# Substitutions in a minibinder against a bleomycin resistance protein

Target, a bacterial bleomycin resistance protein: MSDTISHGIRFGRIAPTLSTRDLDRALAFYVGALGFRVAFRNGDPVGFVILRKDDAELHLTLQPRHRASPANVAHLMVDDVDALHALCKAHGLRIVRGVQDKEYGLRAFVFEDPDGNRIDVGQRLDL

Starting binder, 84 residues: GSGSSGSPEAEQDFETEIYSAYYTFYTTKSFKKLQSTAEKILRKFPDDDSELAQAFRKLSSLLKAGKEKEAERQIDEVSRLLLQ

Backbone model:
């Protein structure tokens, strides 16, 4: 069977890999403020981790020379954008774009993590 | 609520509390807030005798004594143990 197209291949999850200049501080944020847990560690000293919370997964890689991108580097779907936005404000996170209902059917905002990675957060507007 | 200490969820709860305290410390730079938070955390997990818990108790003691440079080094040691 010659298969040059991925018809019968089921795709699973795809998770963003975010760079951090300081893994300990990134973990304090993602675990301590956002409630992720460390599901996997690699390296000696550790330079890569997999974080999970509910259905979300992201990866952190230590990059001491990381420079923040002006682009969003991840998209996170949540069930309550307003609650997460309030939590971000309470923790003093930088809000790059405030909460808005977008024409593509999401209520959305953008925040920066401690390394300046921009995370686009969305909640489906059920019509 | 109370759960059995020593379950994987209980150990992750302790680690999560430490990371939360560290986040507050990194954002406020307040050793006094870290001290008070560390005491609260230790009261939640009084029977934990792990290497991590012993290191965190040492951090709390250093903070109480006002030994900020030593506390900074102990913060790093607790961070190392969190990733073991």
């Amino acid at each position: 069977m010659s298969d040059t197209i991925s018809h019968g291949i089921r795709f699973g999850r795809i998770a963003p890999t975010l760079s951090t200049r300081d893994l300990d501080r990134a973990l304090a944020f993602y675990v301590g403020a956002l409630g992720f847990r460390v599901a996997f560690r690699n390296g000696d000293p550790v330079g890569f981790v997999i974080l999970r919370k509910d259905d979300a997964e992201l990866h952190l890689t230590l990059q001491p020379r990381h420079r923040a991108s002006p682009a969003n580097v991840a998209h996170l779907m949540v069930d309550d954008v307003d609650a997460l936005h309030a939590l971000c404000k309470a923790h003093g996170l930088r809000i790059v774009r405030g909460v808005q209902d977008k024409e593509y059917g999401l209520r959305a905002f953008v925040f920066e993590d401690p390394d300046g990675n921009r995370i686009d957060v969305g909640q489906r507007l059920d019509l | 609520g109370s759960g059995s200490s020593g379950s994987p969820e209980a150990e992750q709860d302790f680690e999560t509390e430490i990371y939360s305290a560290y986040y507050t410390f990194y954002t406020t730079k307040s050793f006094k807030k870290l001290q008070s938070t560390a005491e609260k955390i230790l009261r939640k997990f009084p029977d934990d005798d792990s290497e991590l818990a012993q290191a965190f108790r040492k951090l709390s003691s250093l903070l109480k004594a006002g030994k900020e440079k030593e506390a900074e080094r102990q913060i790093d040691e607790v961070s190392r143990l969190l990733l073991q």

The site centers on a target helix that exposes Leu27, Ala28, Phe29, Val31, Gly32 and Ala33, with the charged Asp24 and Arg25 at one end. His91 flanks it on one side, Arg41 and Val46 on the other. The binder's first helix lays Tyr19, Ser20, Tyr23 and Tyr26 across this surface, and its fourth helix adds Ser79, Leu82 and Leu83.

Nothing here has been tested at the bench: structures and binding effects alike come from computation. Each variant is built on and compared with the template, the leading design at that point. Substitutions are always in the binder.

## Tyr23Phe and Leu82Phe

Pairing Tyr23Phe with Leu82Phe gives a large predicted loss, and the starting design remains the template. Tyr23 rests against the target's Ala28, Phe29, Ala33 and His91, while the backbone of Leu82 hydrogen-bonds to target Arg41. The variant cannot be placed reliably, so its contacts are unknown and neither substitution can be singled out.

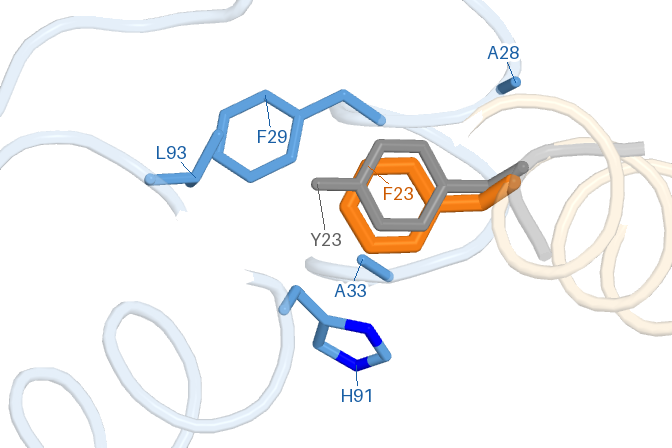
Tyr23Phe near Ala28, Phe29, Ala33 and His91, with the old side chain gray, the new one orange and target residues blue. Here and below, any dashes link polar atoms that lie close in one sampled model; the description keeps to bonds found in a majority of the models.

## Gln12Glu, Tyr23Met, Ser79Gly and Leu83Pro

With Gln12Glu, Tyr23Met, Ser79Gly and Leu83Pro, the modelled interaction gets much weaker and the binding position becomes uncertain. In the template, which stays, Gln12 grazes target Arg37, Ser79 meets Asp24, and Leu83 covers Leu27 and Val46 while its backbone hydrogen-bonds to Arg41. Glycine and proline may unsettle the fourth helix, and methionine removes the ring at 23.

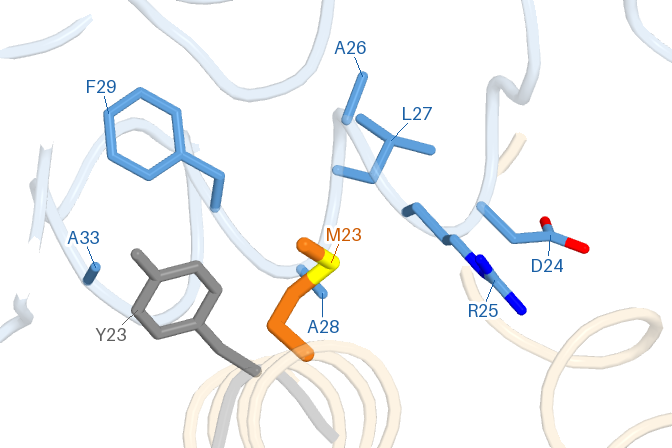
Tyr23Met, overlaid on the template's pose, near target Ala28, Phe29 and Ala33.

## Glu17Ser and Tyr23Phe

Glu17Ser together with Tyr23Phe is favored by the calculation and becomes the template. Position 17, in the first helix, has no lasting target contact with either side chain. Phe23 keeps the tyrosine's partners, Ala28, Phe29, Ala33 and His91. Shedding the hydroxyl may suit this largely nonpolar patch, though the credit cannot be divided. Since Phe23 is tolerated here, suspicion for the first variant's loss shifts toward Leu82Phe.

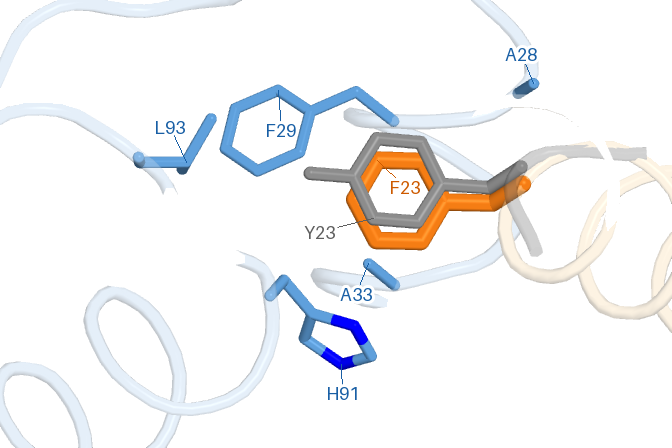
Tyr23Phe beside target Ala28, Phe29, Ala33 and His91.

## Glu15Lys

Glu15Lys increases predicted affinity and is carried forward. Neither residue at this first-helix position touches the target consistently, so contacts do not explain the gain. The charge reversal might act through longer-range electrostatics or through the binder's own stability.

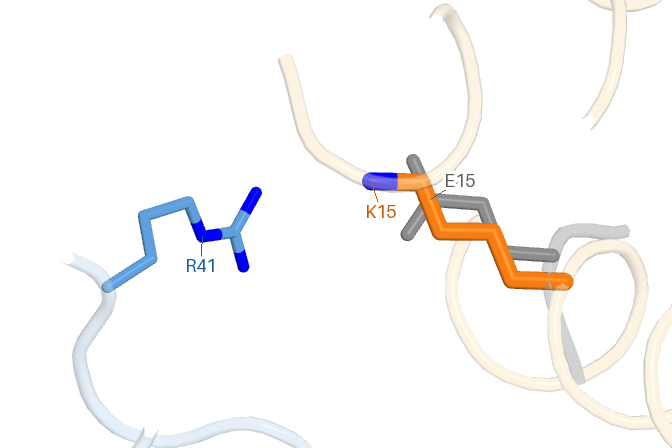
Glu15Lys with target Arg41.

## Phe23Tyr

Phe23Tyr, which restores the hydroxyl, is predicted to diminish binding sharply and is dropped. The phenylalanine sits against target Ala28, Phe29, Ala33 and His91, whereas the tyrosine variant has no dependable placement. A hydroxyl may be awkward to accommodate there. Yet the starting design docks with Tyr23, so the severity probably depends on the surrounding sequence.

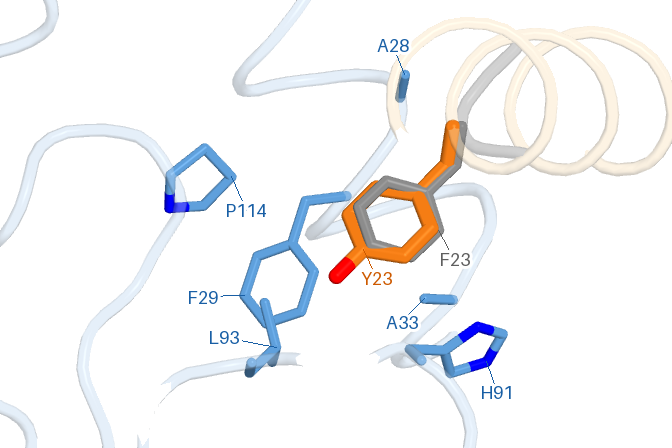
Phe23Tyr, overlaid on the template's pose, near target Phe29, Ala33 and His91.

## Phe56Ile

Phe56Ile leaves predicted affinity about the same, and the template is kept. This third-helix position stays out of regular contact with the target. Elsewhere, the hydrogen bond from binder Ser20 to the backbone of target Gly32 disappears, which suggests that it contributes little.

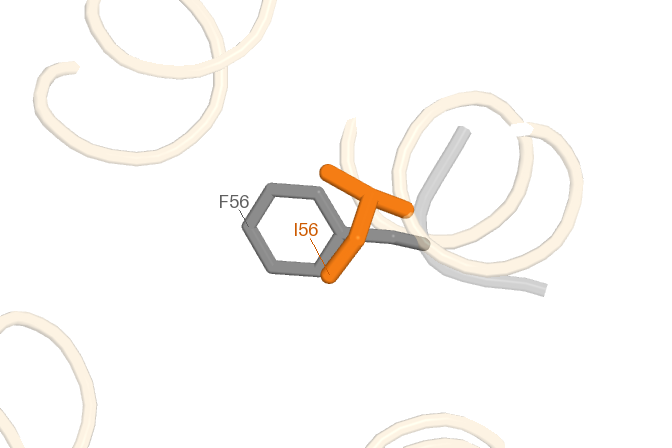
Phe56Ile, with no target residue near enough to be drawn.

## Asp13Glu and Ser79Thr

The combination of Asp13Glu and Ser79Thr brings a predicted loss and is not adopted. Position 13, in the first helix, makes no persistent target contact before or after. Thr79 lies against target Asp24 just as the serine does. That makes it the likelier cause, although this pair cannot establish it.

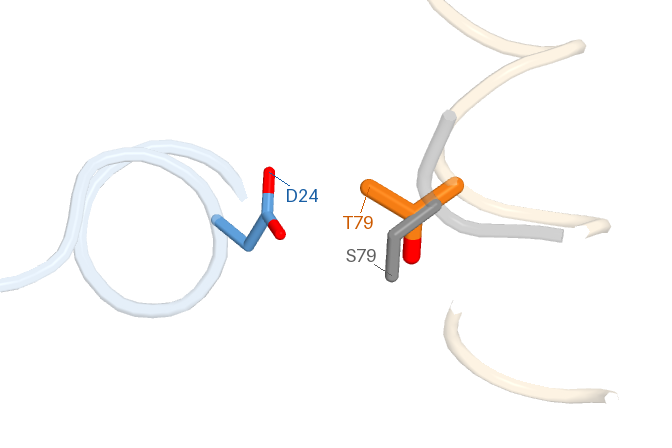
Ser79Thr beside target Asp24.

## Lys15Glu, Tyr19Lys, Leu83Ala and Gln84Leu

Lys15Glu, Tyr19Lys, Leu83Ala and Gln84Leu are strongly disfavored as a set, with no trustworthy docking, so the template stands. Tyr19 normally covers target Leu27, Ala28 and Val31, and lysine offers that nonpolar surface a charge in place of a ring. Alanine is probably too short to replace Leu83 against Leu27 and Val46. The set also undoes the helpful change at 15 and alters the terminal Gln84, which only brushes Arg41.

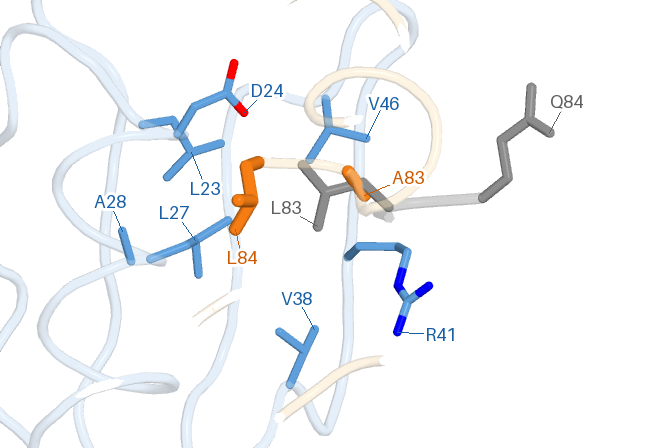
Leu83Ala and Gln84Leu, overlaid on the template's pose, near target Leu27, Arg41 and Val46.

## Thr16Met, Tyr19Ile, Ser20Gln and Leu82Glu

Combining Thr16Met, Tyr19Ile, Ser20Gln and Leu82Glu causes a steep drop in predicted affinity and leaves the pose unresolved. The variant is discarded. In the template, Thr16 skims target Val31 and Gly32, Ser20 sits directly against Gly32, and Leu82 no longer has a stable target contact. A glycine lets a neighboring helix approach closely, so glutamine may crowd it, while isoleucine lacks the broad face of Tyr19.

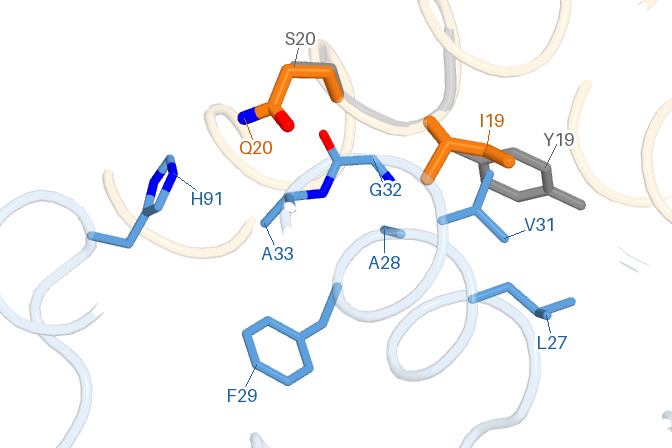
Tyr19Ile and Ser20Gln, overlaid on the template's pose, near target Leu27, Ala28, Val31 and Gly32.

## Ser79Thr

On its own, Ser79Thr weakens the modelled interaction and is set aside. Both side chains contact target Asp24, but threonine adds a methyl group beside the carboxylate, and its branching is less comfortable in a helix. Either could be the cost. This substitution may therefore account for the earlier loss alongside Asp13Glu.

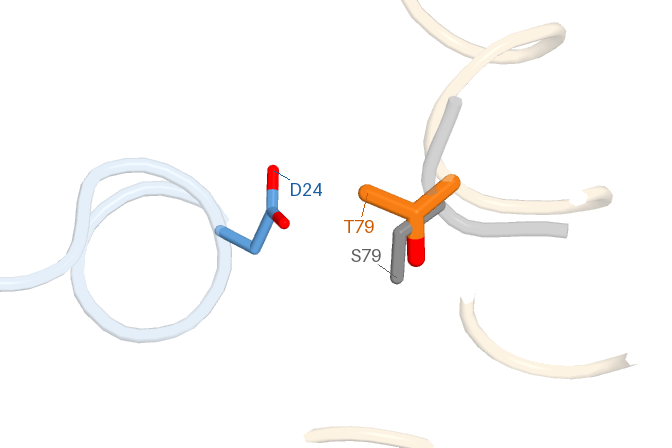
Ser79Thr next to target Asp24.

## Tyr19Phe

Tyr19Phe decreases predicted affinity, so the template keeps its tyrosine. The ring still lies over target Leu27, Ala28 and Val31, and no lost hydrogen bond explains the result. Perhaps the hydroxyl suits a partly solvent-exposed edge. The same chemical change can evidently be welcome at 23 and costly one helical turn away.

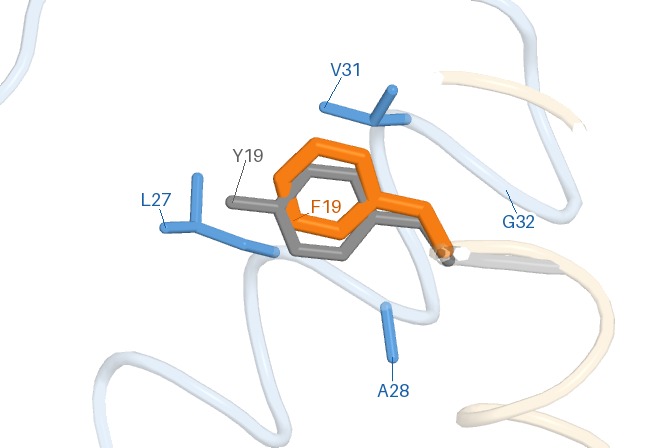
Tyr19Phe against target Leu27, Ala28 and Val31.

## Asp48Asn and Val78Ile

Asp48Asn with Val78Ile makes little difference to predicted binding, and neither is retained. Position 48 is in a loop and 78 in the fourth helix. Both changes are conservative, and neither position engages the target steadily before or after.

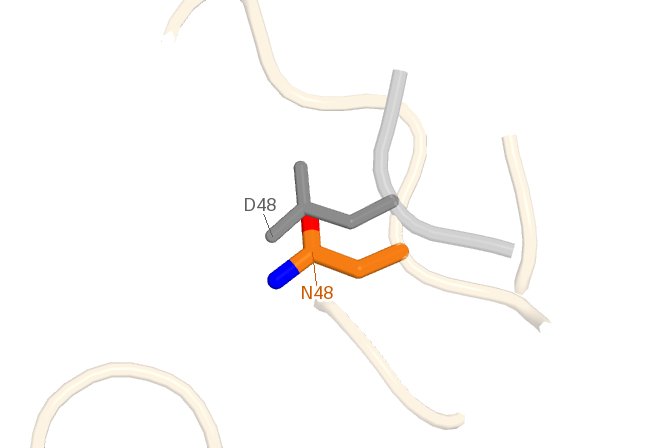
Asp48Asn, with no target residue within drawing range.

## Gln12Leu, Lys15Ser, Tyr19Arg and Phe23Leu

For Gln12Leu, Lys15Ser, Tyr19Arg and Phe23Leu, the calculation returns a large loss and no credible arrangement of the complex. The template is unchanged. Gln12 only lightly meets target Val31 and Arg37, and Lys15 has no fixed partner. The more plausible damage is the removal of both rings that cover the target helix from Leu27 to Ala33, with a charge replacing one of them.

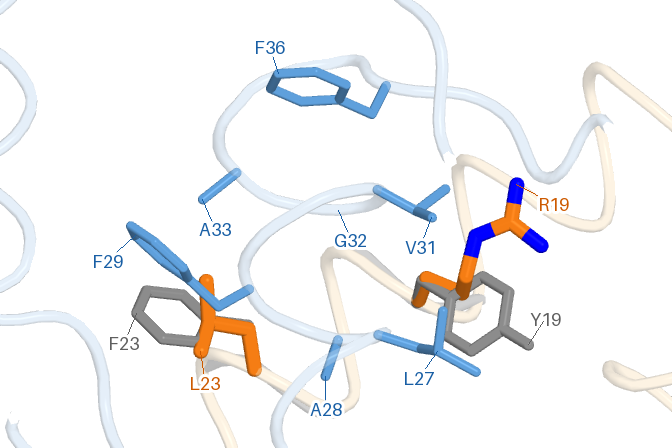
Phe23Leu and Tyr19Arg, overlaid on the template's pose, near target Leu27, Ala28, Phe29 and Val31.

## Leu83Glu

Leu83Glu makes the modelled interaction far weaker and is rejected. Glutamate retains the contact with target Leu27 and the backbone hydrogen bond to Arg41, but loses Val46 and brings its negative charge close to Asp24. Binder Ser20 also loses its hydrogen bond to Gly32. Repulsion and poorer nonpolar packing are the likely causes, and having Arg41 nearby does not compensate.

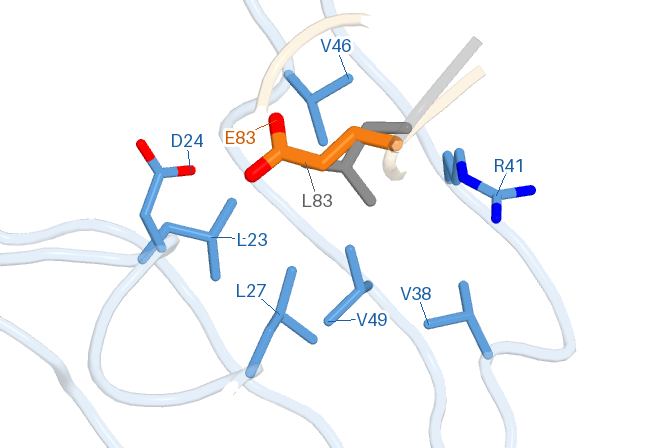
Leu83Glu among target Asp24, Leu27, Arg41 and Val46.

## Ser2Pro, Tyr22Phe, Phe23Trp and Leu52Ala

Ser2Pro, Tyr22Phe, Phe23Trp and Leu52Ala together are predicted to boost binding, and all four enter the template. Position 2, in the N-terminal tail, and position 52, in the third helix, have no sustained target contact, while 22 just grazes Ala28 with either ring.

Trp23 keeps target Ala28, Phe29 and His91, gives up Ala33, and reaches Arg25 and Pro114. It also hydrogen-bonds to His91, presumably through the indole NH. Binder Leu83 meanwhile picks up target Val38. The larger ring with its donor is an attractive explanation, but no variant isolates it.

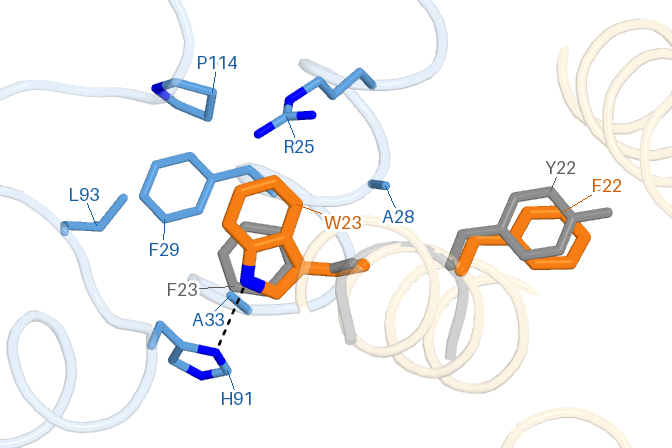
Phe23Trp and Tyr22Phe near target Arg25, Ala28, Phe29, His91 and Pro114.

## Trp23Gln and Asp76Glu

Trp23Gln plus Asp76Glu produces a heavy predicted loss, with no well-defined pose, and is not kept. Glutamine can donate a hydrogen bond but cannot supply the indole's broad surface against target Phe29, His91 and Pro114. Asp76, in the fourth helix, already lies near the like-charged target Asp24, and glutamate preserves that charge. The missing ring seems the likelier problem.

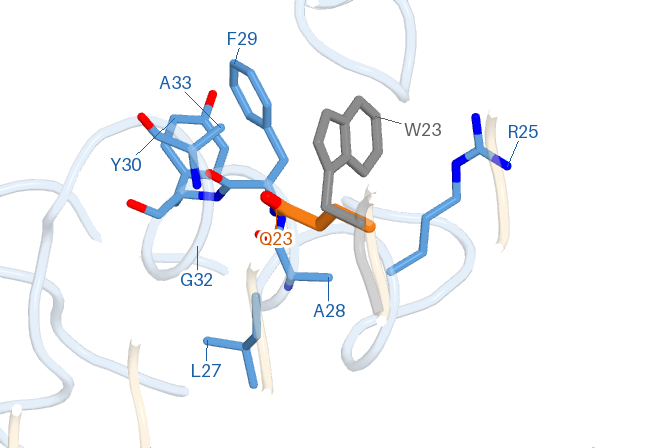
Trp23Gln, overlaid on the template's pose, near target Arg25, Ala28 and Phe29.

## Leu83Met

Leu83Met is disfavored by the calculation, and leucine stays. Methionine keeps target Leu27, Val46 and the backbone hydrogen bond to Arg41, but trades contact with Val38 for packing against Arg41. Binder Trp23 also gains Ala33. A branched leucine may fill this nonpolar hollow better than a slender, flexible chain does.

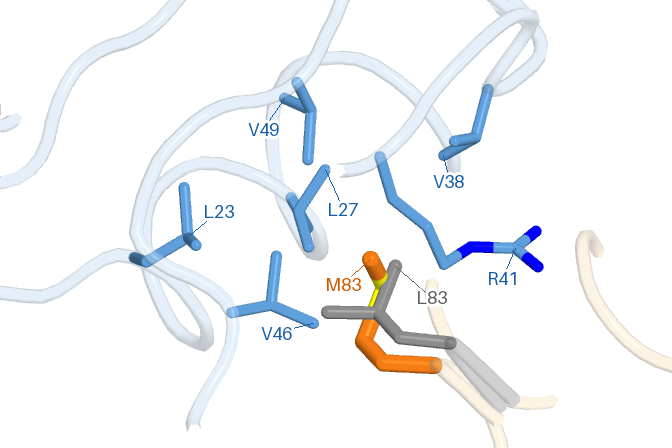
Leu83Met among target Leu27, Val38, Arg41 and Val46.

## The final design

Best design overall: GPGSSGSPEAEQDFKTSIYSAFWTFYTTKSFKKLQSTAEKILRKFPDDDSEAAQAFRKLSSLLKAGKEKEAERQIDEVSRLLLQ

It differs from the start by Ser2Pro, Glu15Lys, Glu17Ser, Tyr22Phe, Tyr23Trp and Leu52Ala. Its predicted binding is far stronger, and its interface is modelled with confidence.

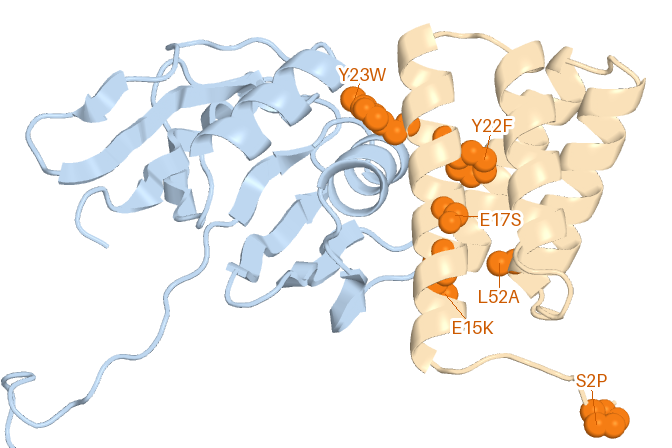
The final complex, with the target pale blue, the binder pale orange and side chains that differ from the start as orange spheres.

## What this target wants from a binder

The predictions favor a row of aromatic side chains along the target helix. Binder position 23 does best with a ring, and the leading design uses tryptophan, which spans target Arg25, Ala28, Phe29, His91 and Pro114 and hydrogen-bonds to His91. Position 19 prefers tyrosine to phenylalanine over Leu27, Ala28 and Val31. Tyr26, never varied, covers Arg25 and Ala28, and the small Ser20 fits against Gly32.

On the fourth helix, the calculations favor leucine at 83 against Leu27, Val38 and Val46, with its backbone bonded to Arg41, and serine at 79 beside Asp24. Away from direct contact, lysine is preferred to glutamate at 15.

The clearest things to avoid are glutamate or methionine at 83, threonine at 79, phenylalanine at 19 and a return to tyrosine at 23. Every variant without a ring at 19 or 23 also suffers a large predicted loss, though always with other substitutions present. Added negative charge near target Asp24 looks costly, and whether neutralizing the binder's remaining Asp76 would help is untested.